The target is an ankyrin repeat protein from the nematode family Strongylidae; the sequence used may be a single domain of it. Its site consists mostly of loops, with a short stretch of helix, and mixes basic and hydrophobic side chains.

Target sequence: MSIELLKRAPVGLKLTRNRSSVDRPLFAVMDAKNRIPLHYAMKYGNYEPTKVLLSQPGAELCLTWRDKDEMTPLHFAAANGKNTCIEWVLRNFNKISVNRRDSKGRSAGMLSLTSLSGPYWPLIQKSNIERCDSMGRGYLHRAVYSKCEDALRRILQKCSPNVK

The starting design is a helical minibinder of 79 residues: SLDELIEEAREIFARYVNGEDPGLSVQEQFERAKAKVYAVIELAQKESVSDAQEDEIDRLLDQLLELRIAAQEEAAAAQ

The two are predicted to dock like this:
Amino acid sequence: MSIELLKRAPVGLKLTRNRSSVDRPLFAVMDAKNRIPLHYAMKYGNYEPTKVLLSQPGAELCLTWRDKDEMTPLHFAAANGKNTCIEWVLRNFNKISVNRRDSKGRSAGMLSLTSLSGPYWPLIQKSNIERCDSMGRGYLHRAVYSKCEDALRRILQKCSPNVK
Amino acid sequence: SLDELIEEAREIFARYVNGEDPGLSVQEQFERAKAKVYAVIELAQKESVSDAQEDEIDRLLDQLLELRIAAQEEAAAAQ
Repeated sequence: MSIELLKRAPVGLKLTRNRSSVDRPLFAVMDAKNRIPLHYAMKYGNYEPTKVLLSQPGAELCLTWRDKDEMTPLHFAAANGKNTCIEWVLRNFNKISVNRRDSKGRSAGMLSLTSLSGPYWPLIQKSNIERCDSMGRGYLHRAVYSKCEDALRRILQKCSPNVK
Repeated sequence: SLDELIEEAREIFARYVNGEDPGLSVQEQFERAKAKVYAVIELAQKESVSDAQEDEIDRLLDQLLELRIAAQEEAAAAQ
């Protein structure tokens, strides 16, 4: 469904001259921000399109696809609190990296921690909480700004004794 | 060990780039690389992983995506 709707964009024909030399499947065709359809499905929490886009063998690698800001579809879902999509992905694909960092050094778990919907703890539990963003701020720093009042305590419970 | 798995994955990509396995199709090389990168990710989920190891995993994932595209280009060209 969603890929067929993208075919309605006729301006792309004369601007996409010979991009077919890449021979990418339609679900991996990038827009001008290097975003594939999965980025948008997860950004908006569109559960059924997300499942359809991930239905092909090997399609789960699209979950690691970085746009121009180095954000993956998981970053968008986490930042926007689309936790039903995140839950389905984590339940169905146990061999994905959740720790990829965007251009500001932020993982999806960091974005979830400060989401307006509050932290999605199953994602954070799978995250490497010892990583820091580009400013040197880690999960502990972000927990202070979380909407969840208990976030700092829960992050501390997960911390390694060697983390400073 | 995680470092050993990471190095094994790096070697698969190096051999592909250097054309060191002429008897293997790009799809076969992709499947081998995918299996090794997934083993790296699975072990990394069970261990404390350093920033350097995370950066290498990120690089491996970028290379795996590039190899997948190459394998799909090979399949399309055969049509």

Every structure described, and every gain, loss or lack of change, is a computational estimate rather than a measurement.

## Variant 1

D51→L/I69→M/Q72→K ranks far lower than the starting design, and no reliable complex is predicted. Originally, binder D51 forms a salt bridge with target R131, while binder I69 and Q72 rest against target W65 and P25. Leucine cannot keep the charge pair, but any of the substitutions could be responsible.

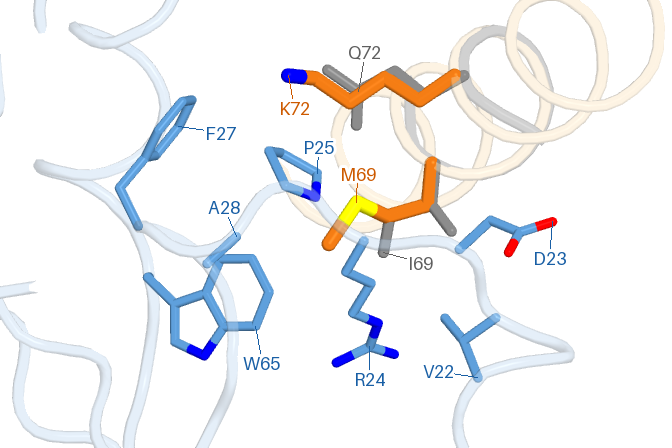
I69→M and Q72→K overlaid on the earlier pose near target P25 and W65, with old side chains gray, new ones orange and target residues blue. Throughout, dashed lines are the polar contacts of just the one model drawn; the discussion ignores those that don't recur across predictions.

## Variant 2

With F30→M/E42→R/Q45→L, predicted binding is greatly reduced and the binder's placement becomes uncertain. Binder F30 had contacted target L61, and binder Q45 had hydrogen-bonded to the backbone of target N94, which a leucine side chain cannot do. Binder E42 only grazed target K95, but arginine there may bring like charges together.

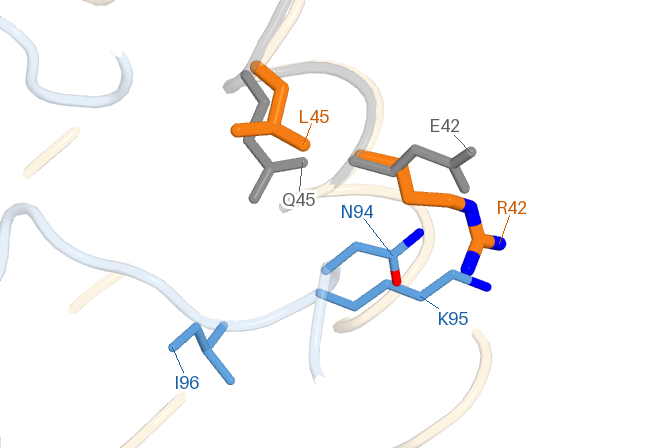
Q45→L and E42→R overlaid on the earlier pose beside target N94, K95 and I96.

## Variant 3

E54→D/L61→K ranks much lower, without a dependable binding arrangement. Aspartate may be too short to reach target N99 and N128, the hydrogen-bond partners of binder E54. Lysine puts a positive charge where binder L61 lay against target T64 and R100.

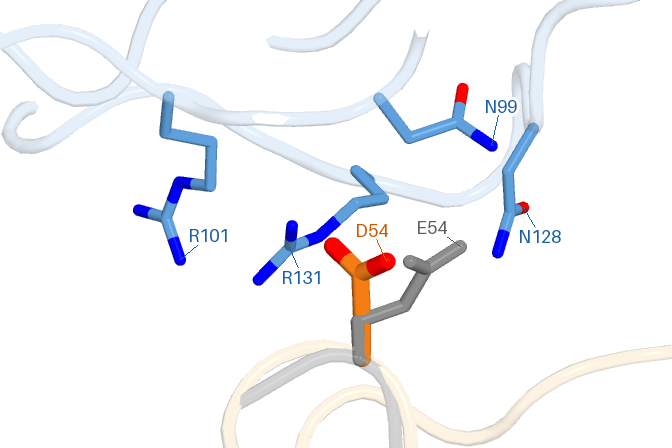
E54→D overlaid on the earlier pose near target N99, N128 and R131.

## Variant 4

Predicted binding falls sharply with F30→I/Q45→E/D58→E, and the modelled complex is unreliable. The substitutions remove the binder's ring from target L61, replace the amide that bonded to the target N94 backbone, and lengthen the acid paired with target R100. Their effects cannot be separated.

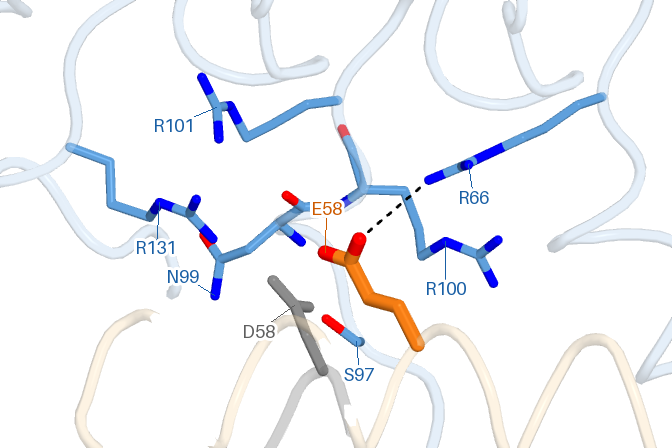
D58→E with target R66, N99 and R100.

## Variant 5

I41→W/S48→N/E54→F ranks far lower and finds no convincing position on the target. Tryptophan may crowd target K95 and I96, where binder I41 fitted, and phenylalanine cannot make the side-chain hydrogen bonds of binder E54. Binder S48, in a loop, had no persistent contact.

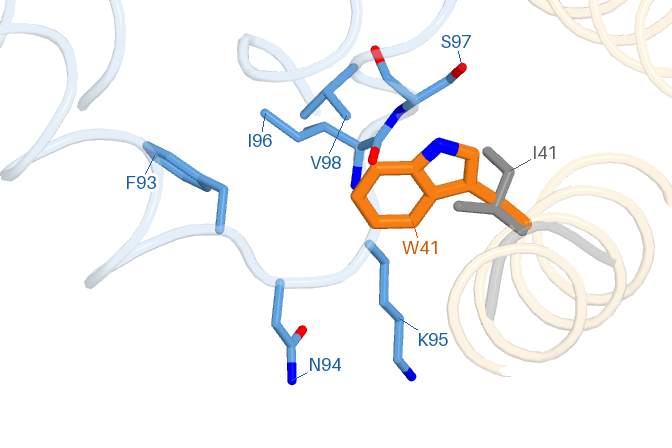
I41→W overlaid on the earlier pose beside target K95, I96 and S97.

## Variant 6

L61→E alone reduces predicted binding, leaving the docking uncertain. Binder L61 had leaned on target T64 and R100. Although glutamate could in principle pair with that arginine, the result suggests that nonpolar packing is more useful at this position.

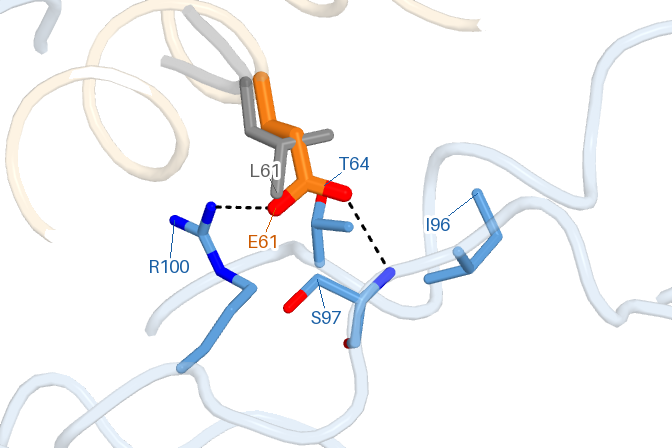
L61→E with target T64, I96, S97 and R100.

## Variant 7

D58→L ranks much lower, and no trustworthy complex emerges. Binder D58 had engaged target R100 through a salt bridge, packing and a backbone hydrogen bond. Leucine removes the charge, on which the starting interface, with its particular set of contacts, appears to depend.

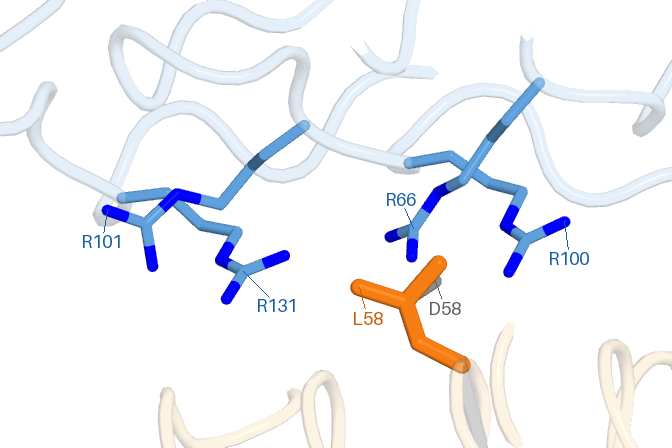
D58→L overlaid on the earlier pose near target R66 and R100.

## Variant 8

For L61→I/D62→Q, predicted binding is strongly reduced, with no well-defined placement. Glutamine gives up the salt bridges from binder D62 to target R66 and R100. Isoleucine remains hydrophobic but branches closer to the backbone, which may alter the fit against target T64.

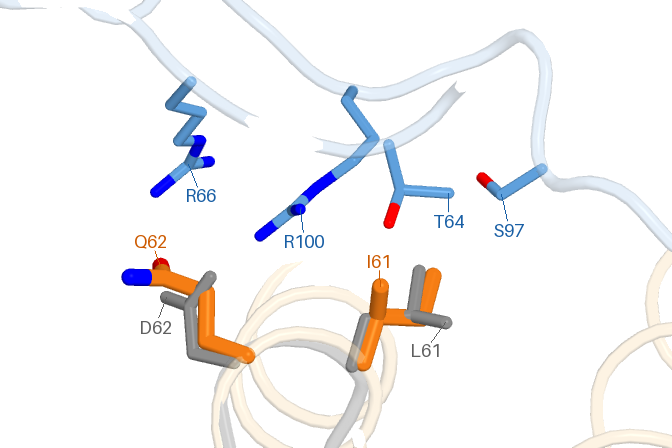
L61→I and D62→Q overlaid on the earlier pose near target T64, R66 and R100.

## Variant 9

E54→L/D55→Q/R68→L ranks far lower and yields no credible complex. The binder loses the acids that hydrogen-bonded to target N99 and N128 (binder E54) and paired with target R131 (binder D55). Binder R68, which touched target F27 and G58, changes too, so no single cause is established.

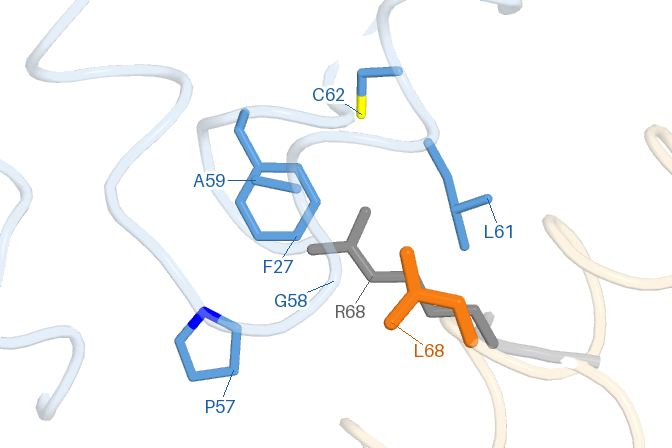
R68→L with target F27, G58, A59 and L61.

## Variant 10

V26→Y leaves predicted binding essentially unchanged. The binder shifts on the target, but neither valine nor tyrosine makes a lasting contact from this position in its second helix. The substitution is not kept.

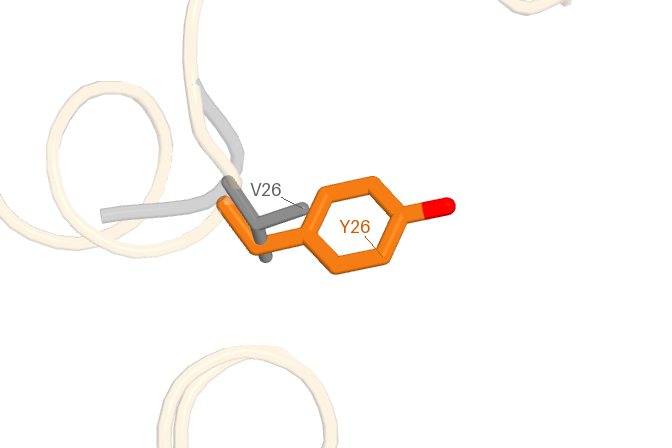
V26→Y, with no target residue near enough to be drawn.

## Variant 11

A large drop in rank follows D58→Y/L64→W, and the binding arrangement is unresolved. Tyrosine removes the charge that binder D58 offered target R100, while tryptophan may be too bulky where binder L64 met target L61.

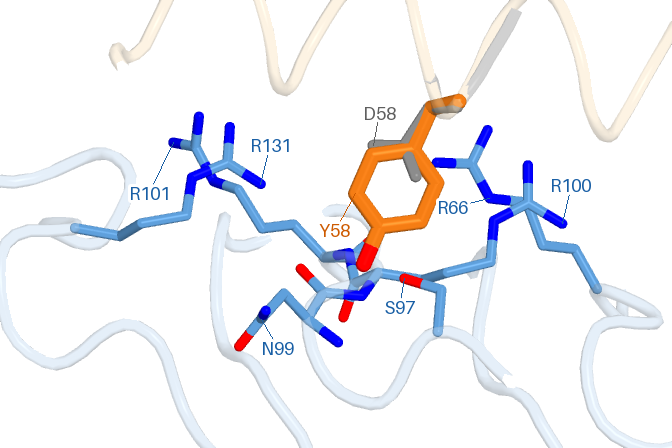
D58→Y overlaid on the earlier pose near target R66, N99 and R100.

## Variant 12

I41→V greatly reduces predicted binding, and the binder is no longer placed with confidence. Binder I41 had nestled against target K95 and I96. Valine is only one carbon smaller, which suggests that this spot needs a close fit, though the contacts alone do not explain so large an effect.

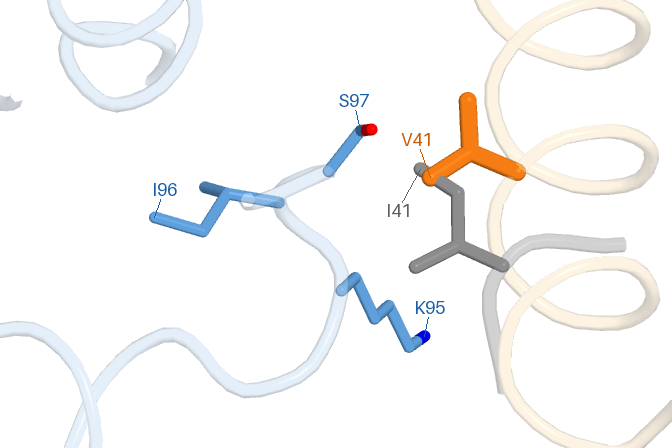
I41→V with target K95, I96 and S97.

## Variant 13

Q45→F/D58→E/L64→Q ranks much lower, with no reliable docking. Phenylalanine cannot supply the hydrogen bond from binder Q45 to the target N94 backbone. The binder also presents a longer acid to target R100 and a polar group to target L61, and each could contribute. The starting design remains the best design so far.

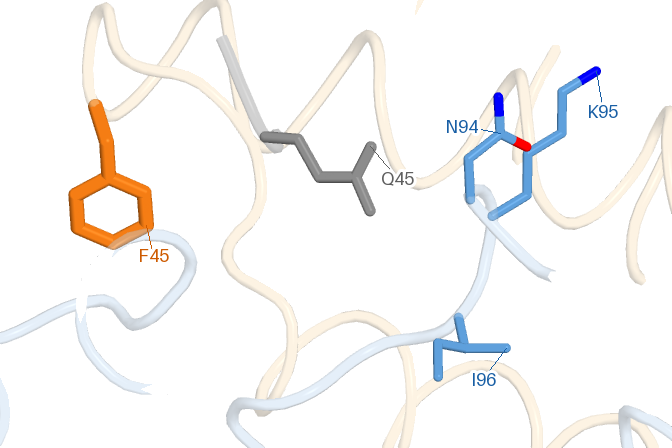
Q45→F overlaid on the earlier pose beside target N94, K95 and I96.

## Variant 14

With R68→F, predicted binding is greatly improved. Binder R68 had lain against target F27 and G58 and hydrogen-bonded to the G58 backbone. Phenylalanine gives up that bond, keeps the packing and extends it to target A59 and L61, so a ring probably suits this nonpolar patch better than a flexible, charged chain.

The binder also shifts: its D51 now packs against target R131, and its E54 trades packing on that arginine for a salt bridge. This variant becomes the best design so far.

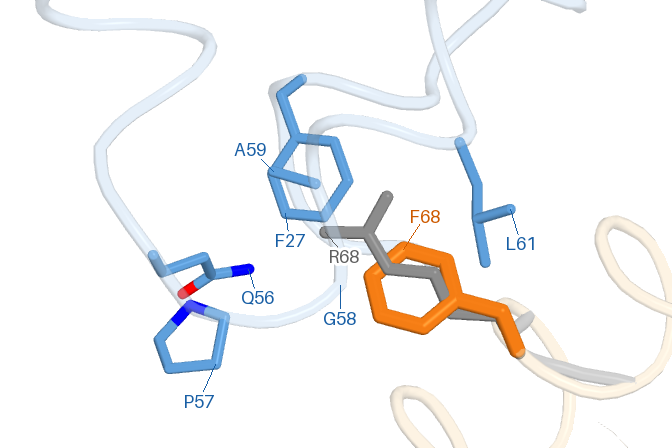
R68→F with target F27, G58, A59 and L61, the old binder overlaid on the new pose.

## Variant 15

Y16→S/A76→L ranks higher than the R68→F design. Binder A76 had no stable contact in that design, whereas the larger leucine reaches target D23 and R24. Serine loses the contact between binder Y16 and target L15. The binder moves again, and its Q72 gains contact with target F27. The added packing is a plausible explanation, but neither substitution is tested alone. Both are carried forward.

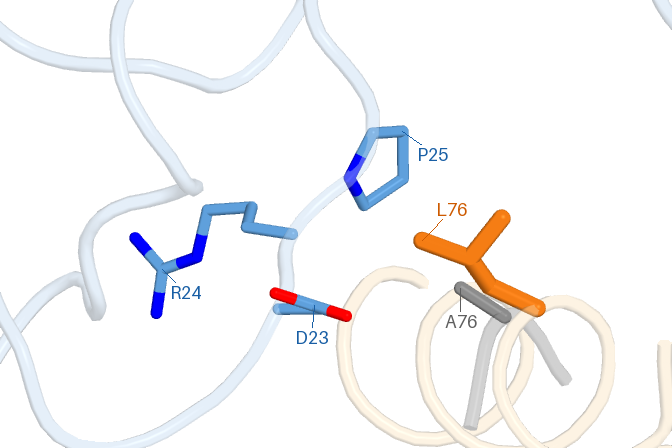
A76→L with target D23, R24 and P25.

## Variant 16

V26→Y/D51→N/D58→L improves predicted binding over variant 15. Binder N51 gives up the salt bridge to target R131 but keeps the packing, and adds a backbone hydrogen bond with R131 and a hydrogen bond to target N128. Binder L58 loses the salt bridges to target R66 and R100, packing against R100 and retaining the backbone hydrogen bond. Binder Y26 still makes no persistent contact.

Elsewhere, binder E54 gains a hydrogen bond to target N99 and packing against N99 and N128, while binder I69 loses touch with target R24. D58→L alone was strongly unfavorable in the starting design, so the surrounding changes seem to make it acceptable. All three substitutions are kept, although none can be credited individually.

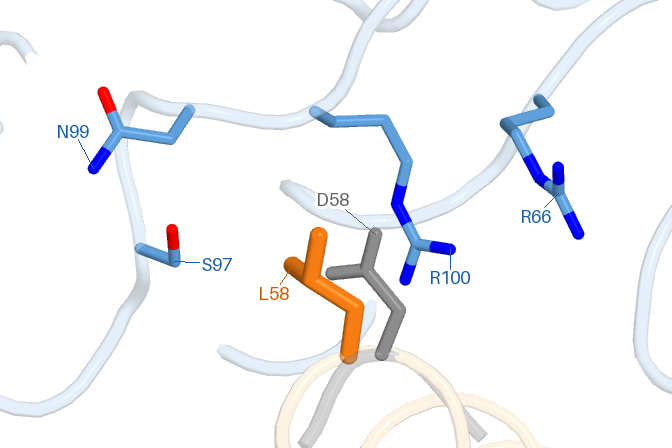
D58→L with target R66, N99 and R100.

## Variant 17

N51→D/E73→A ranks lower than variant 16. Binder D51 regains the salt bridge with target R131 and still bonds to target N128, but loses the backbone hydrogen bond. Binder E73 had formed salt bridges with target R19 and R24 and contacted target V22; alanine only brushes target D23 and P25. Losing those charge pairs is a plausible cause, though position 51 may contribute. Neither substitution is kept.

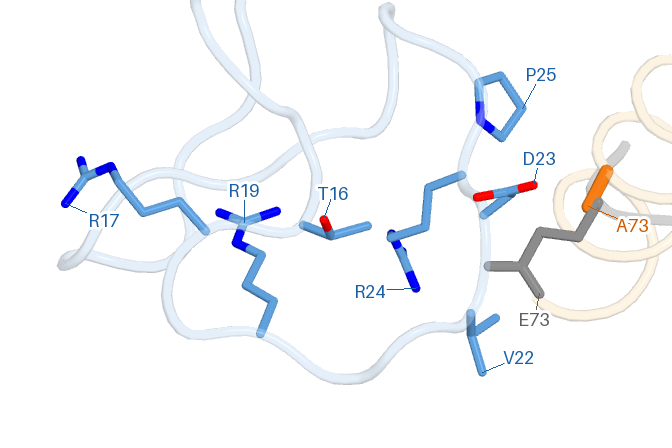
E73→A with target R19, V22, D23, R24 and P25.

## The final design

The best design overall is variant 16, carrying Y16→S/V26→Y/D51→N/D58→L/R68→F/A76→L. It ranks far higher than the starting design, and its interface is predicted with confidence.

Final sequence: SLDELIEEAREIFARSVNGEDPGLSYQEQFERAKAKVYAVIELAQKESVSNAQEDEILRLLDQLLELFIAAQEEALAAQ

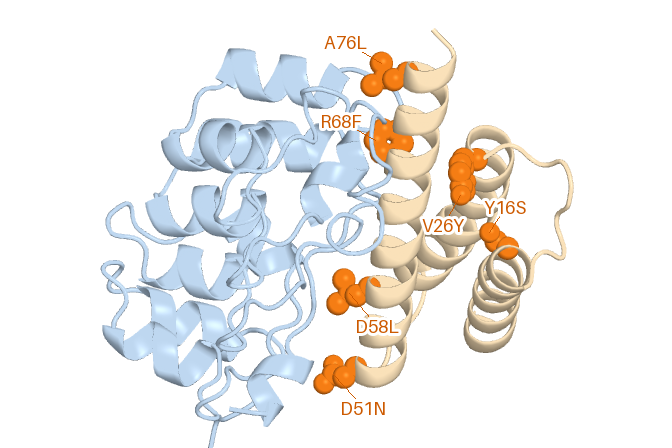
The final complex, with the target pale blue, the binder pale orange and side chains that differ from the start shown as orange spheres.

## What the target wants from a binder

The predictions most clearly favor an aromatic ring at binder position 68, against target F27, G58, A59 and L61. Binder F30, L64 and L65 also cover target L61, and binder L65 and I69 meet target W65. Leucine at binder position 76 extends the interface to target D23, R24 and P25.

The favored design answers the target's arginines with acids: binder E54 and D55 for R131, D62 for R66 and R100, and E73 for R19 and R24. It also offers hydrogen-bonding side chains, with binder Y38 at target E60, Q45 at the target N94 backbone, and N51 and E54 around target N99 and N128. Where these were tested, it was only in combination, so their individual weight is uncertain.

In the starting design, the predictions argue against shortening binder I41 or placing an acid at binder position 61. They also disfavor leucine at binder position 58 there, yet accept it in the remodelled interface, so a substitution is best judged together with the contacts around it.